A tryptophan sits on one of the helices of this site, offering a broad ring beside a short proline-containing loop. The target is a HEAT repeat domain-containing protein from Streptomyces, possibly just one domain of it, and the binder is a nanobody.

Target sequence: MSSDDYASLSCEELRKILILADHEQDAGTVQIILRILANRHQPVKQALVDWAQQDPATSKSIAVVVNEALKGPVNCH

Starting nanobody: QVQLQESGGGLVQAGGSLRLSCAASGSLSGFGILGWYRQAPGKEREQVAGIIIDLVTYYADSVKGRFTISRDNDTVYLQMNSLKPEDTAVYYCAASRSLRSRAVDSFDYWGQGTQVTVSS

Co-folded model of the target and the binder:
Amino acid sequence: MSSDDYASLSCEELRKILILADHEQDAGTVQIILRILANRHQPVKQALVDWAQQDPATSKSIAVVVNEALKGPVNCH
Amino acid sequence: QVQLQESGGGLVQAGGSLRLSCAASGSLSGFGILGWYRQAPGKEREQVAGIIIDLVTYYADSVKGRFTISRDNDTVYLQMNSLKPEDTAVYYCAASRSLRSRAVDSFDYWGQGTQVTVSS
């Protein structure tokens, strides 16, 4: 599935695909989904920025961080 | 497989500038994290800067505002301005396909390193 195909999906659909892709170690799909969500939803982009500043020894996986950002007070459409 | 080769290191006076390059032997597409790390004698290798999914950049607090990471095709750059003696280290380019961790041991590919020496 190309990045254009994913771009038509809702944030909830993308979230589900992200979680599965991360679990299956499908790094290509994870990257495509993260780019779409970060461009579409500023809290996701901020979560990536924040994740990048954390101590590498204690940081969560990026999929977990993004999933949490999608559940925040600002809705992703 | 990809091989990474750093260049551009050298000796420079404090306050000076250097531009490091990291050439990849293959495509860097598909790499979730591209980064620069450094290691001073007697210290642990530490993060300097990185690019996440060709979208988000990060910098260590000690270099923020002075260093800029960028990418052009299959080459990653580190522009280092206002250099200080504390920046003296071997600088390494690194790449990871996974976004699981930014820890040193999570990176799949490393260059051989280029020495940067900043004299006072």

Every structure and binding effect here is computed, not measured. Residues are numbered sequentially along each chain, not by an antibody scheme. The starting nanobody is the current lead until a design improves on it.

## Design 1

What happens when the binder takes serine in place of Tyr58, leucine in place of Tyr59, histidine in place of Arg100 and glutamine in place of Arg102?

Result: The set is predicted to be harmless, and the lead stays. In CDR3, Gln102 keeps only one of arginine's backbone partners, the target's Ala52, while His100 trades a hydrogen bond to target Asp22 for contact with target Ser61. New bonds from binder Thr57 and Ser101 may compensate.

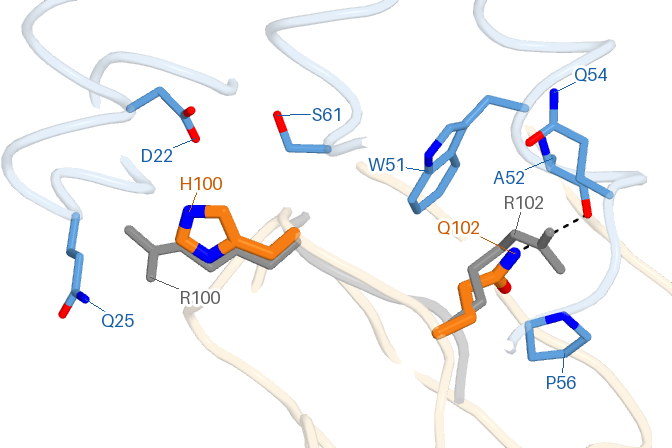
Glutamine in place of Arg102 and histidine in place of Arg100 near target Asp22, Ala52 and Ser61, with old side chains gray, new ones orange and target residues blue. Here and below, any dashes link polar atoms that lie close in one sampled model; the text follows the consensus of the predictions, so the two can differ.

## Design 2

How does the binder fare with isoleucine in place of Phe31, glutamate in place of Arg97, tyrosine in place of Leu99 and glycine in place of Ser101?

Result: The combination is predicted to be harmful. Tyr99 spreads across the target's Ala27, Val30, Gln31, Leu34 and Ile62, but binder positions 30 and 97 lose their hydrogen bonds to Gln31, which may outweigh the extra packing.

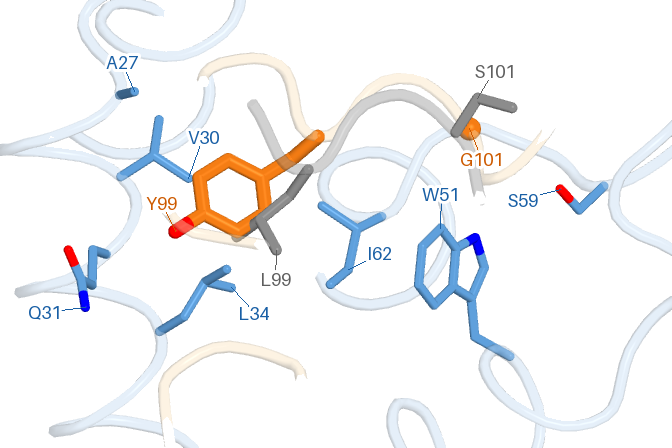
Tyrosine in place of Leu99 and glycine in place of Ser101, with target Gln31, Leu34, Trp51 and Ile62.

## Design 3

What about arginine in place of the binder's Gly30, asparagine in place of Gly32, serine in place of Arg100 and proline in place of Ser101?

Result: Together they are predicted to be harmful. Both altered CDR3 residues lack lasting contact, and hydrogen bonds to the target's Asp22 and Gln31 disappear. Binder Asn32 reaches target Ala27, apparently a poor exchange.

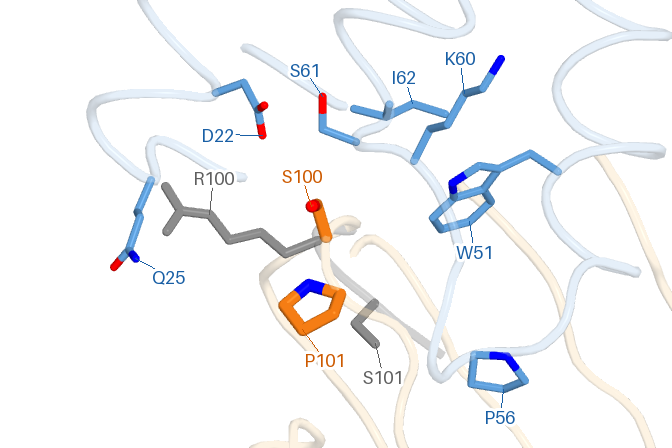
Serine in place of Arg100 and proline in place of Ser101, with target Asp22, Trp51 and Pro56.

## Design 4

What does methionine in place of the binder's Leu99 do?

Result: This CDR3 change is predicted to be harmless, though it is not kept. Methionine retains the target's Ile62 and also reaches its Gln31 and Leu34. One flexible nonpolar side chain seems able to stand in for another here.

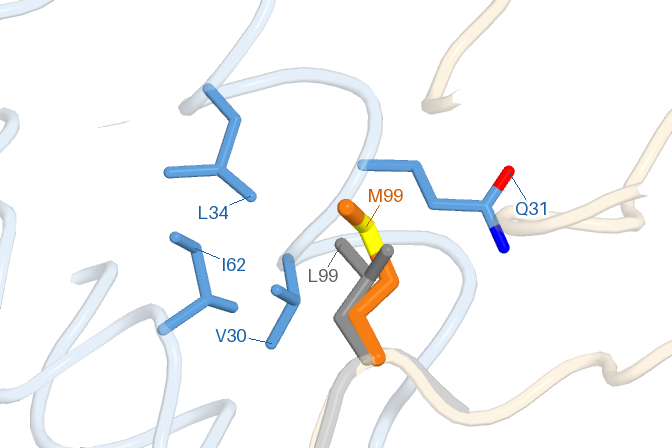
Methionine in place of Leu99, with target Gln31, Leu34 and Ile62.

## Design 5

How does CDR2 respond to tyrosine in place of Ile53?

Result: Tyrosine is predicted to be harmful. Isoleucine lies against the target's Gln31, Leu34 and Arg35, with a backbone hydrogen bond to the last. Tyrosine bonds to the target's Ala27 backbone but leaves Leu34 and Arg35, suggesting that the ring fits this spot poorly.

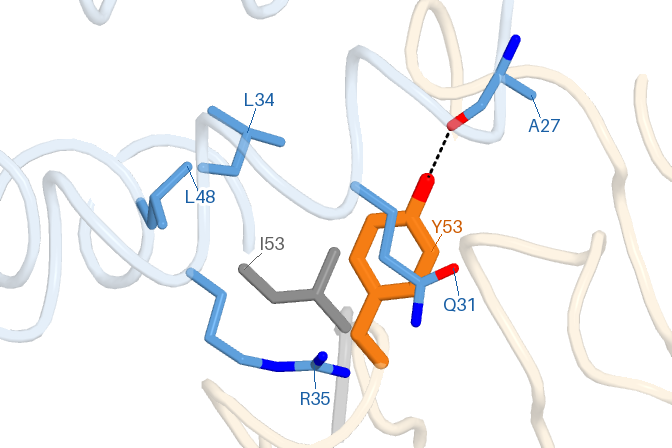
Tyrosine in place of Ile53, with target Ala27, Gln31, Leu34 and Arg35.

## Design 6

What follows from phenylalanine in place of the binder's Leu55, proline in place of Tyr58, lysine in place of Arg102 and glycine in place of Ala103?

Result: The prediction is that they are very harmful. Phe55 finds the target's Ala38 and Lys45, but Pro58 leaves target Ala52, Lys102 makes none of arginine's hydrogen bonds, and Gly103 lets go of target Pro56. No single loss can be blamed.

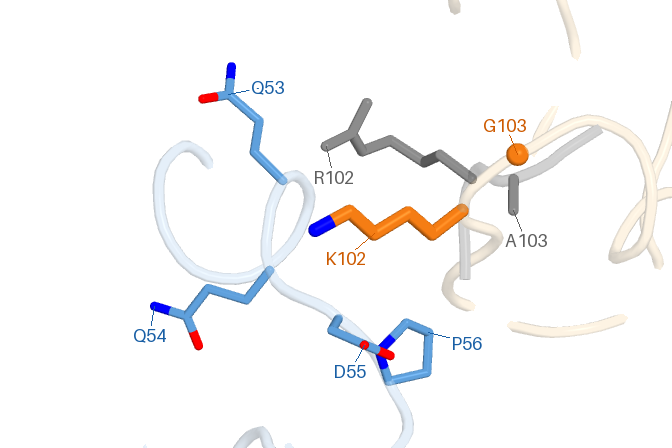
Lysine in place of Arg102 and glycine in place of Ala103 near target Gln54 and Pro56, with the old binder laid onto the new pose.

## Design 7

What if the binder has aspartate in place of Ser29, leucine in place of Ile53, alanine in place of Ser96 and asparagine in place of Ser101?

Result: This set is predicted to be helpful and becomes the current lead. Leu53 holds the target's Gln31 and Leu34 but not Arg35, and the other three hardly meet the target. The gain may be indirect: binder Arg102 adds a backbone bond to target Pro56, and binder Ala103 meets target Ala57.

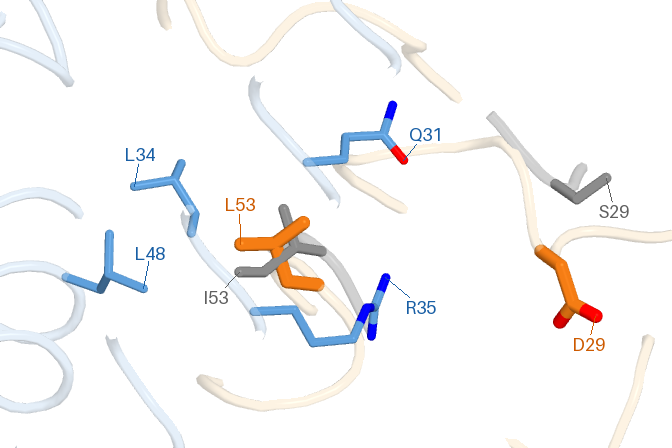
Leucine in place of Ile53 and aspartate in place of Ser29, with target Gln31, Leu34 and Arg35.

## Design 8

How does the lead take leucine in place of Gly30, histidine in place of Ile33, serine in place of Asn101 and tyrosine in place of Arg102?

Result: The group is predicted to be harmful. Tyr102 shifts toward the target's Gln53 and Gln54, and binder positions 33, 52 and 102 all stop packing on target Trp51. Uncovering that ring is a plausible cost.

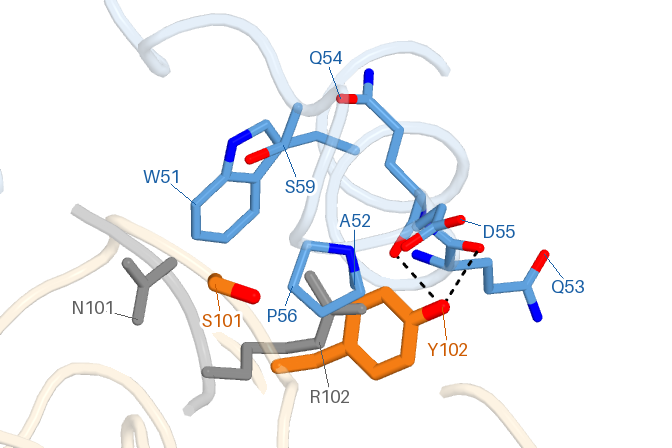
Tyrosine in place of Arg102 and serine in place of Asn101, with target Trp51, Gln53 and Gln54.

## Design 9

What comes of tyrosine in place of the binder's Phe31, serine in place of Leu99, threonine in place of Arg100 and aspartate in place of Asn101?

Result: These changes are predicted to be very harmful. Thr100 gains the target's Ile62 and binder Asp54 pairs with target Arg35, but CDR3 loses its new links to target Pro56 and Ala57. The replaced residues made only faint contact, so the cause is uncertain.

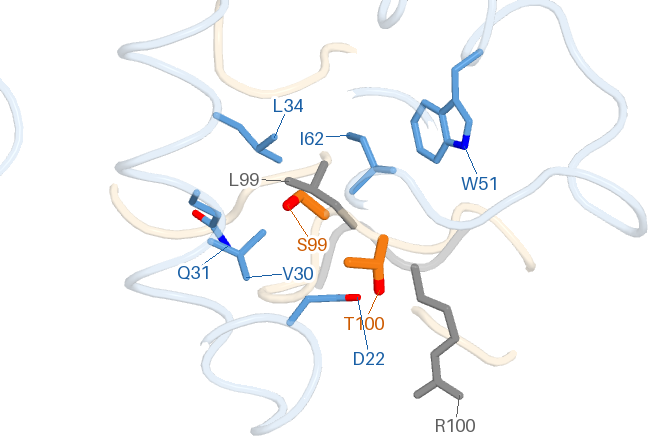
Threonine in place of Arg100 and serine in place of Leu99, with target Leu34, Trp51 and Ile62.

## Design 10

What is the effect of asparagine in place of the binder's Gly32, valine in place of Ile52, phenylalanine in place of Val56 and leucine in place of Arg97?

Result: They are predicted to be very harmful. In the lead, Ile52 and Val56 cover the target's Leu48, Val49, Trp51 and Ala52, and Arg97 bonds to its Gln31. The new complex cannot be modelled reliably, so its contacts offer no explanation.

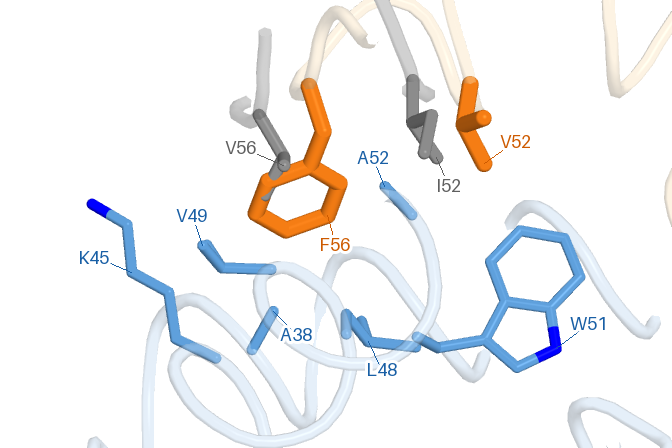
Phenylalanine in place of Val56 and valine in place of Ile52, with target Leu48, Val49, Trp51 and Ala52.

## Design 11

How does aspartate in place of the binder's Leu53 fare?

Result: Aspartate is predicted to be very harmful. It forms a salt bridge with the target's Arg35 and a hydrogen bond with its Gln31, yet abandons its Leu34, while binder Gly30 and Arg97 lose their bonds to Gln31. Like tyrosine earlier, it suggests that polar bonds cannot replace nonpolar packing here.

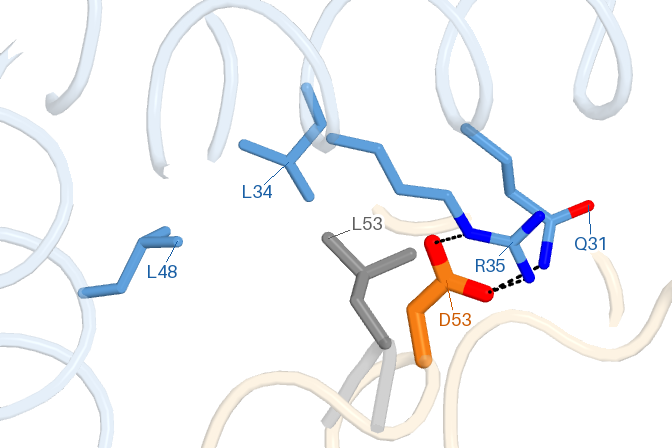
Aspartate in place of Leu53, with target Gln31, Leu34 and Arg35.

## Design 12

What does CDR3 make of arginine in place of Asn101?

Result: The change is predicted to be very harmful. Both side chains merely brush the target's Trp51, but hydrogen bonds from binder Lys64, Arg97 and Arg102 vanish. The long, charged side chain may unsettle the loop's seating.

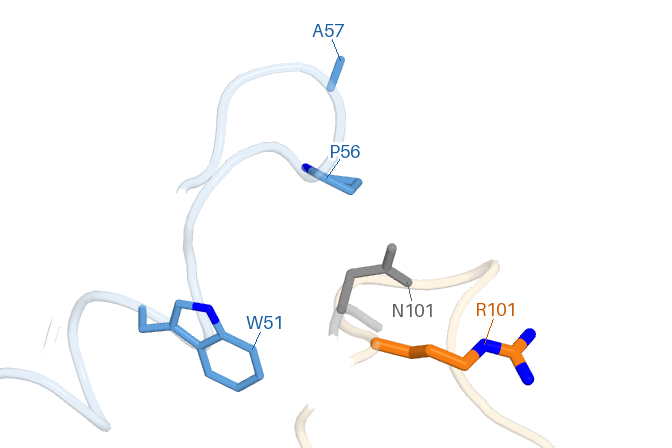
Arginine in place of Asn101, with target Trp51 and Pro56.

## Design 13

What happens in CDR1 with leucine in place of Ile33?

Result: Leucine is predicted to be harmful. It still rests on the target's Trp51, but binder contacts with target Gln53, Pro56 and Ala57 are lost elsewhere. Isoleucine's branch close to the backbone may help position its neighbours.

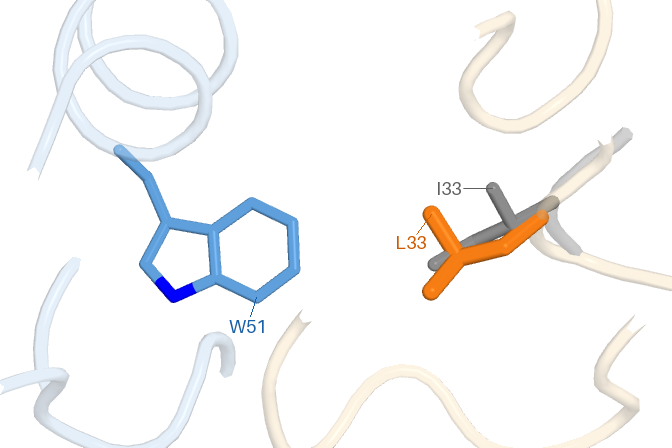
Leucine in place of Ile33, with target Trp51.

## Design 14

And what about proline in place of the binder's Arg102?

Result: Proline is predicted to be very helpful, and this design becomes the current lead. It gives up all of arginine's hydrogen bonds and simply rests on the target's Pro56. The binder shifts: its Gln47 bonds to the backbone of target Ala52, its Ile52 moves to target Leu48, and its Leu55 meets target Asn39. Proline restricts backbone motion, so it may hold CDR3 in a shape suited to this pose.

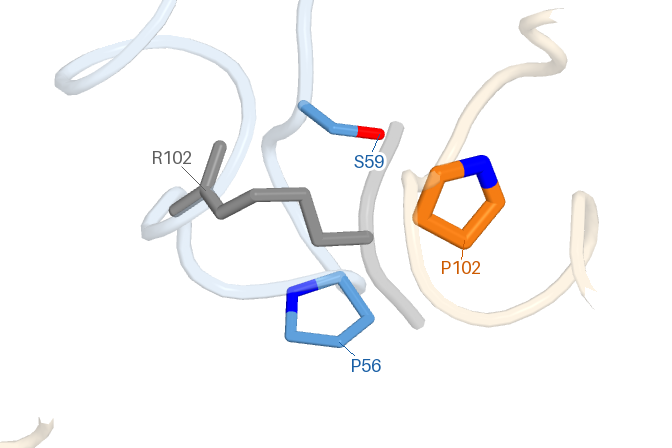
Proline in place of Arg102 near target Pro56 and Ser59, with the old binder laid onto the new pose.

## Design 15

How does the lead respond to glutamate in place of Leu99?

Result: Glutamate is predicted to be very harmful. Leucine now packs against the target's Gln31 and Trp51. Glutamate bonds to target Gln31 and Ile62 but leaves the ring, the pose moves, and binder Asn101 loses its hydrogen bond to Trp51. A charge probably suits this nonpolar surface poorly.

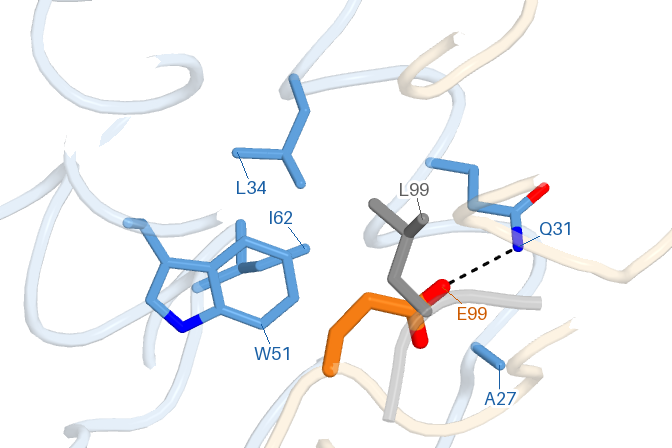
Glutamate in place of Leu99, with target Gln31, Trp51 and Ile62.

## Design 16

What if the binder carries glutamate in place of Leu55, isoleucine in place of Thr57, phenylalanine in place of Tyr58 and aspartate in place of Ala103?

Result: This combination is predicted to be harmful. Phe58 keeps tyrosine's partners, but Glu55 loses the target's Asn39, Asp103 leaves target Trp51 and Ala52, and binder Val56 slips off target Leu48 and Val49. The new charges are suspects, though neither is tested alone.

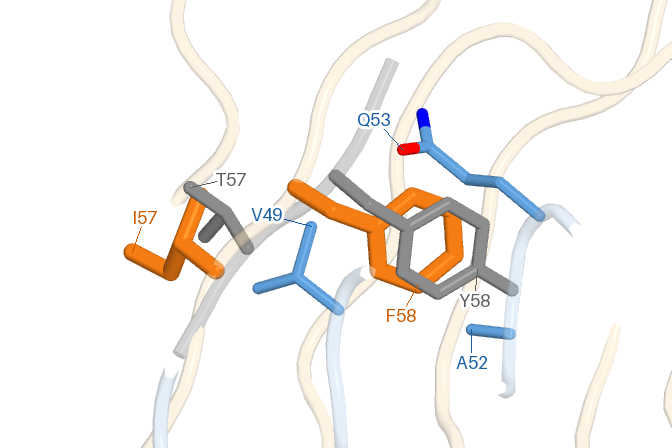
Phenylalanine in place of Tyr58 and isoleucine in place of Thr57, with target Val49, Ala52 and Gln53.

## Design 17

What does isoleucine in place of the binder's Tyr58 do?

Result: Isoleucine is predicted to be very harmful. It keeps the target's Val49 and Ala52 but not its Gln53, and binder Gln47 and Tyr59 lose hydrogen bonds. The ring's reach seems to matter in this pose, although serine was tolerated within design 1, before the shift.

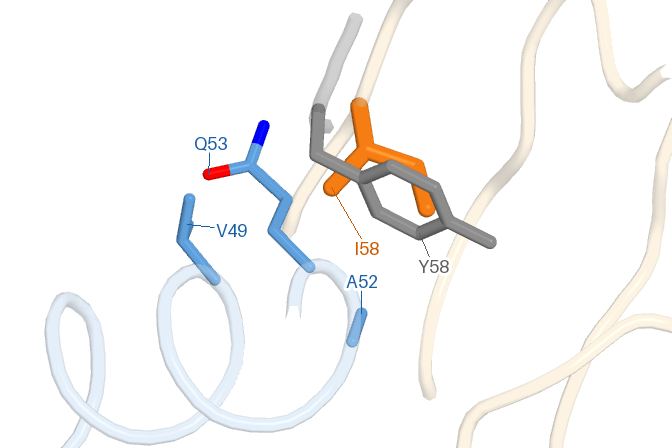
Isoleucine in place of Tyr58, with target Val49, Ala52 and Gln53.

## Design 18

How does CDR2 fare with threonine in place of Asp54?

Result: The change is predicted to be very harmful. Either residue only grazes the target's Arg35, so direct contact explains little. Binder Val56 loses target Leu48 and Val49, hinting that aspartate supports the loop's shape.

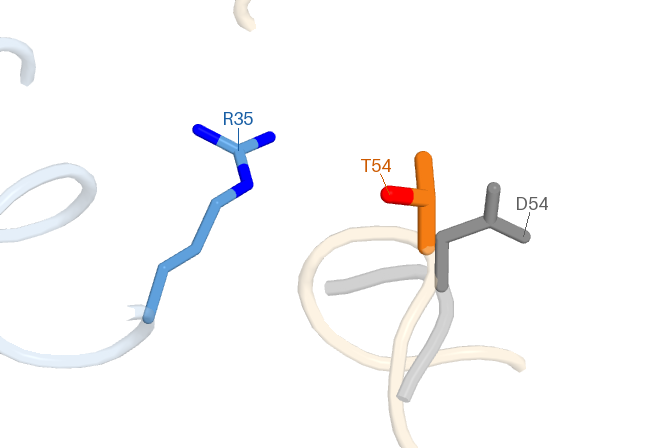
Threonine in place of Asp54, with target Arg35.

## What the target wants

The best overall is design 14, which keeps the four changes of design 7 and adds Pro102. It is predicted to bind far better than the start, with a confidently modelled interface.

Final nanobody: QVQLQESGGGLVQAGGSLRLSCAASGSLDGFGILGWYRQAPGKEREQVAGIILDLVTYYADSVKGRFTISRDNDTVYLQMNSLKPEDTAVYYCAAARSLRNPAVDSFDYWGQGTQVTVSS

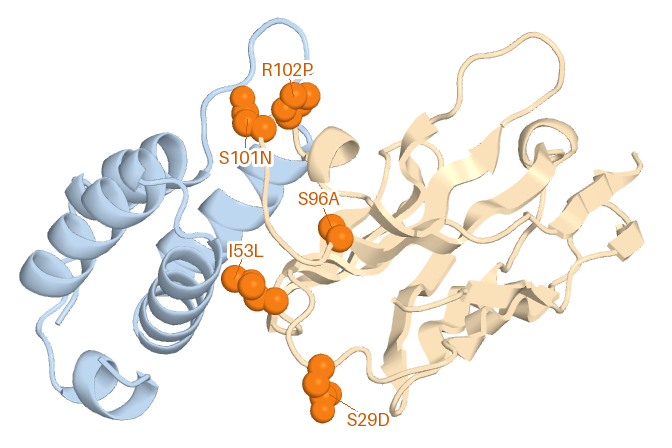
The whole final complex, with the target pale blue, the binder pale orange and side chains that differ from the start as orange spheres.

The predictions favor nonpolar cover for the target's helices. Binder Ile33, Leu99 and Ala103 surround target Trp51, with Asn101 hydrogen-bonding to it. In CDR2, Leu53 covers target Gln31 and Leu34, Ile52 and Val56 meet target Leu48, and the Tyr58 ring spans target Val49, Ala52 and Gln53. They also favor proline at binder position 102, against target Pro56, and keeping Asp54 despite its slight contact.

They disfavor acidic side chains at binder positions 53 and 99, tyrosine at 53, arginine at 101, and even leucine at 33 or isoleucine at 58. In these models, a new hydrogen bond or salt bridge rarely makes up for lost packing.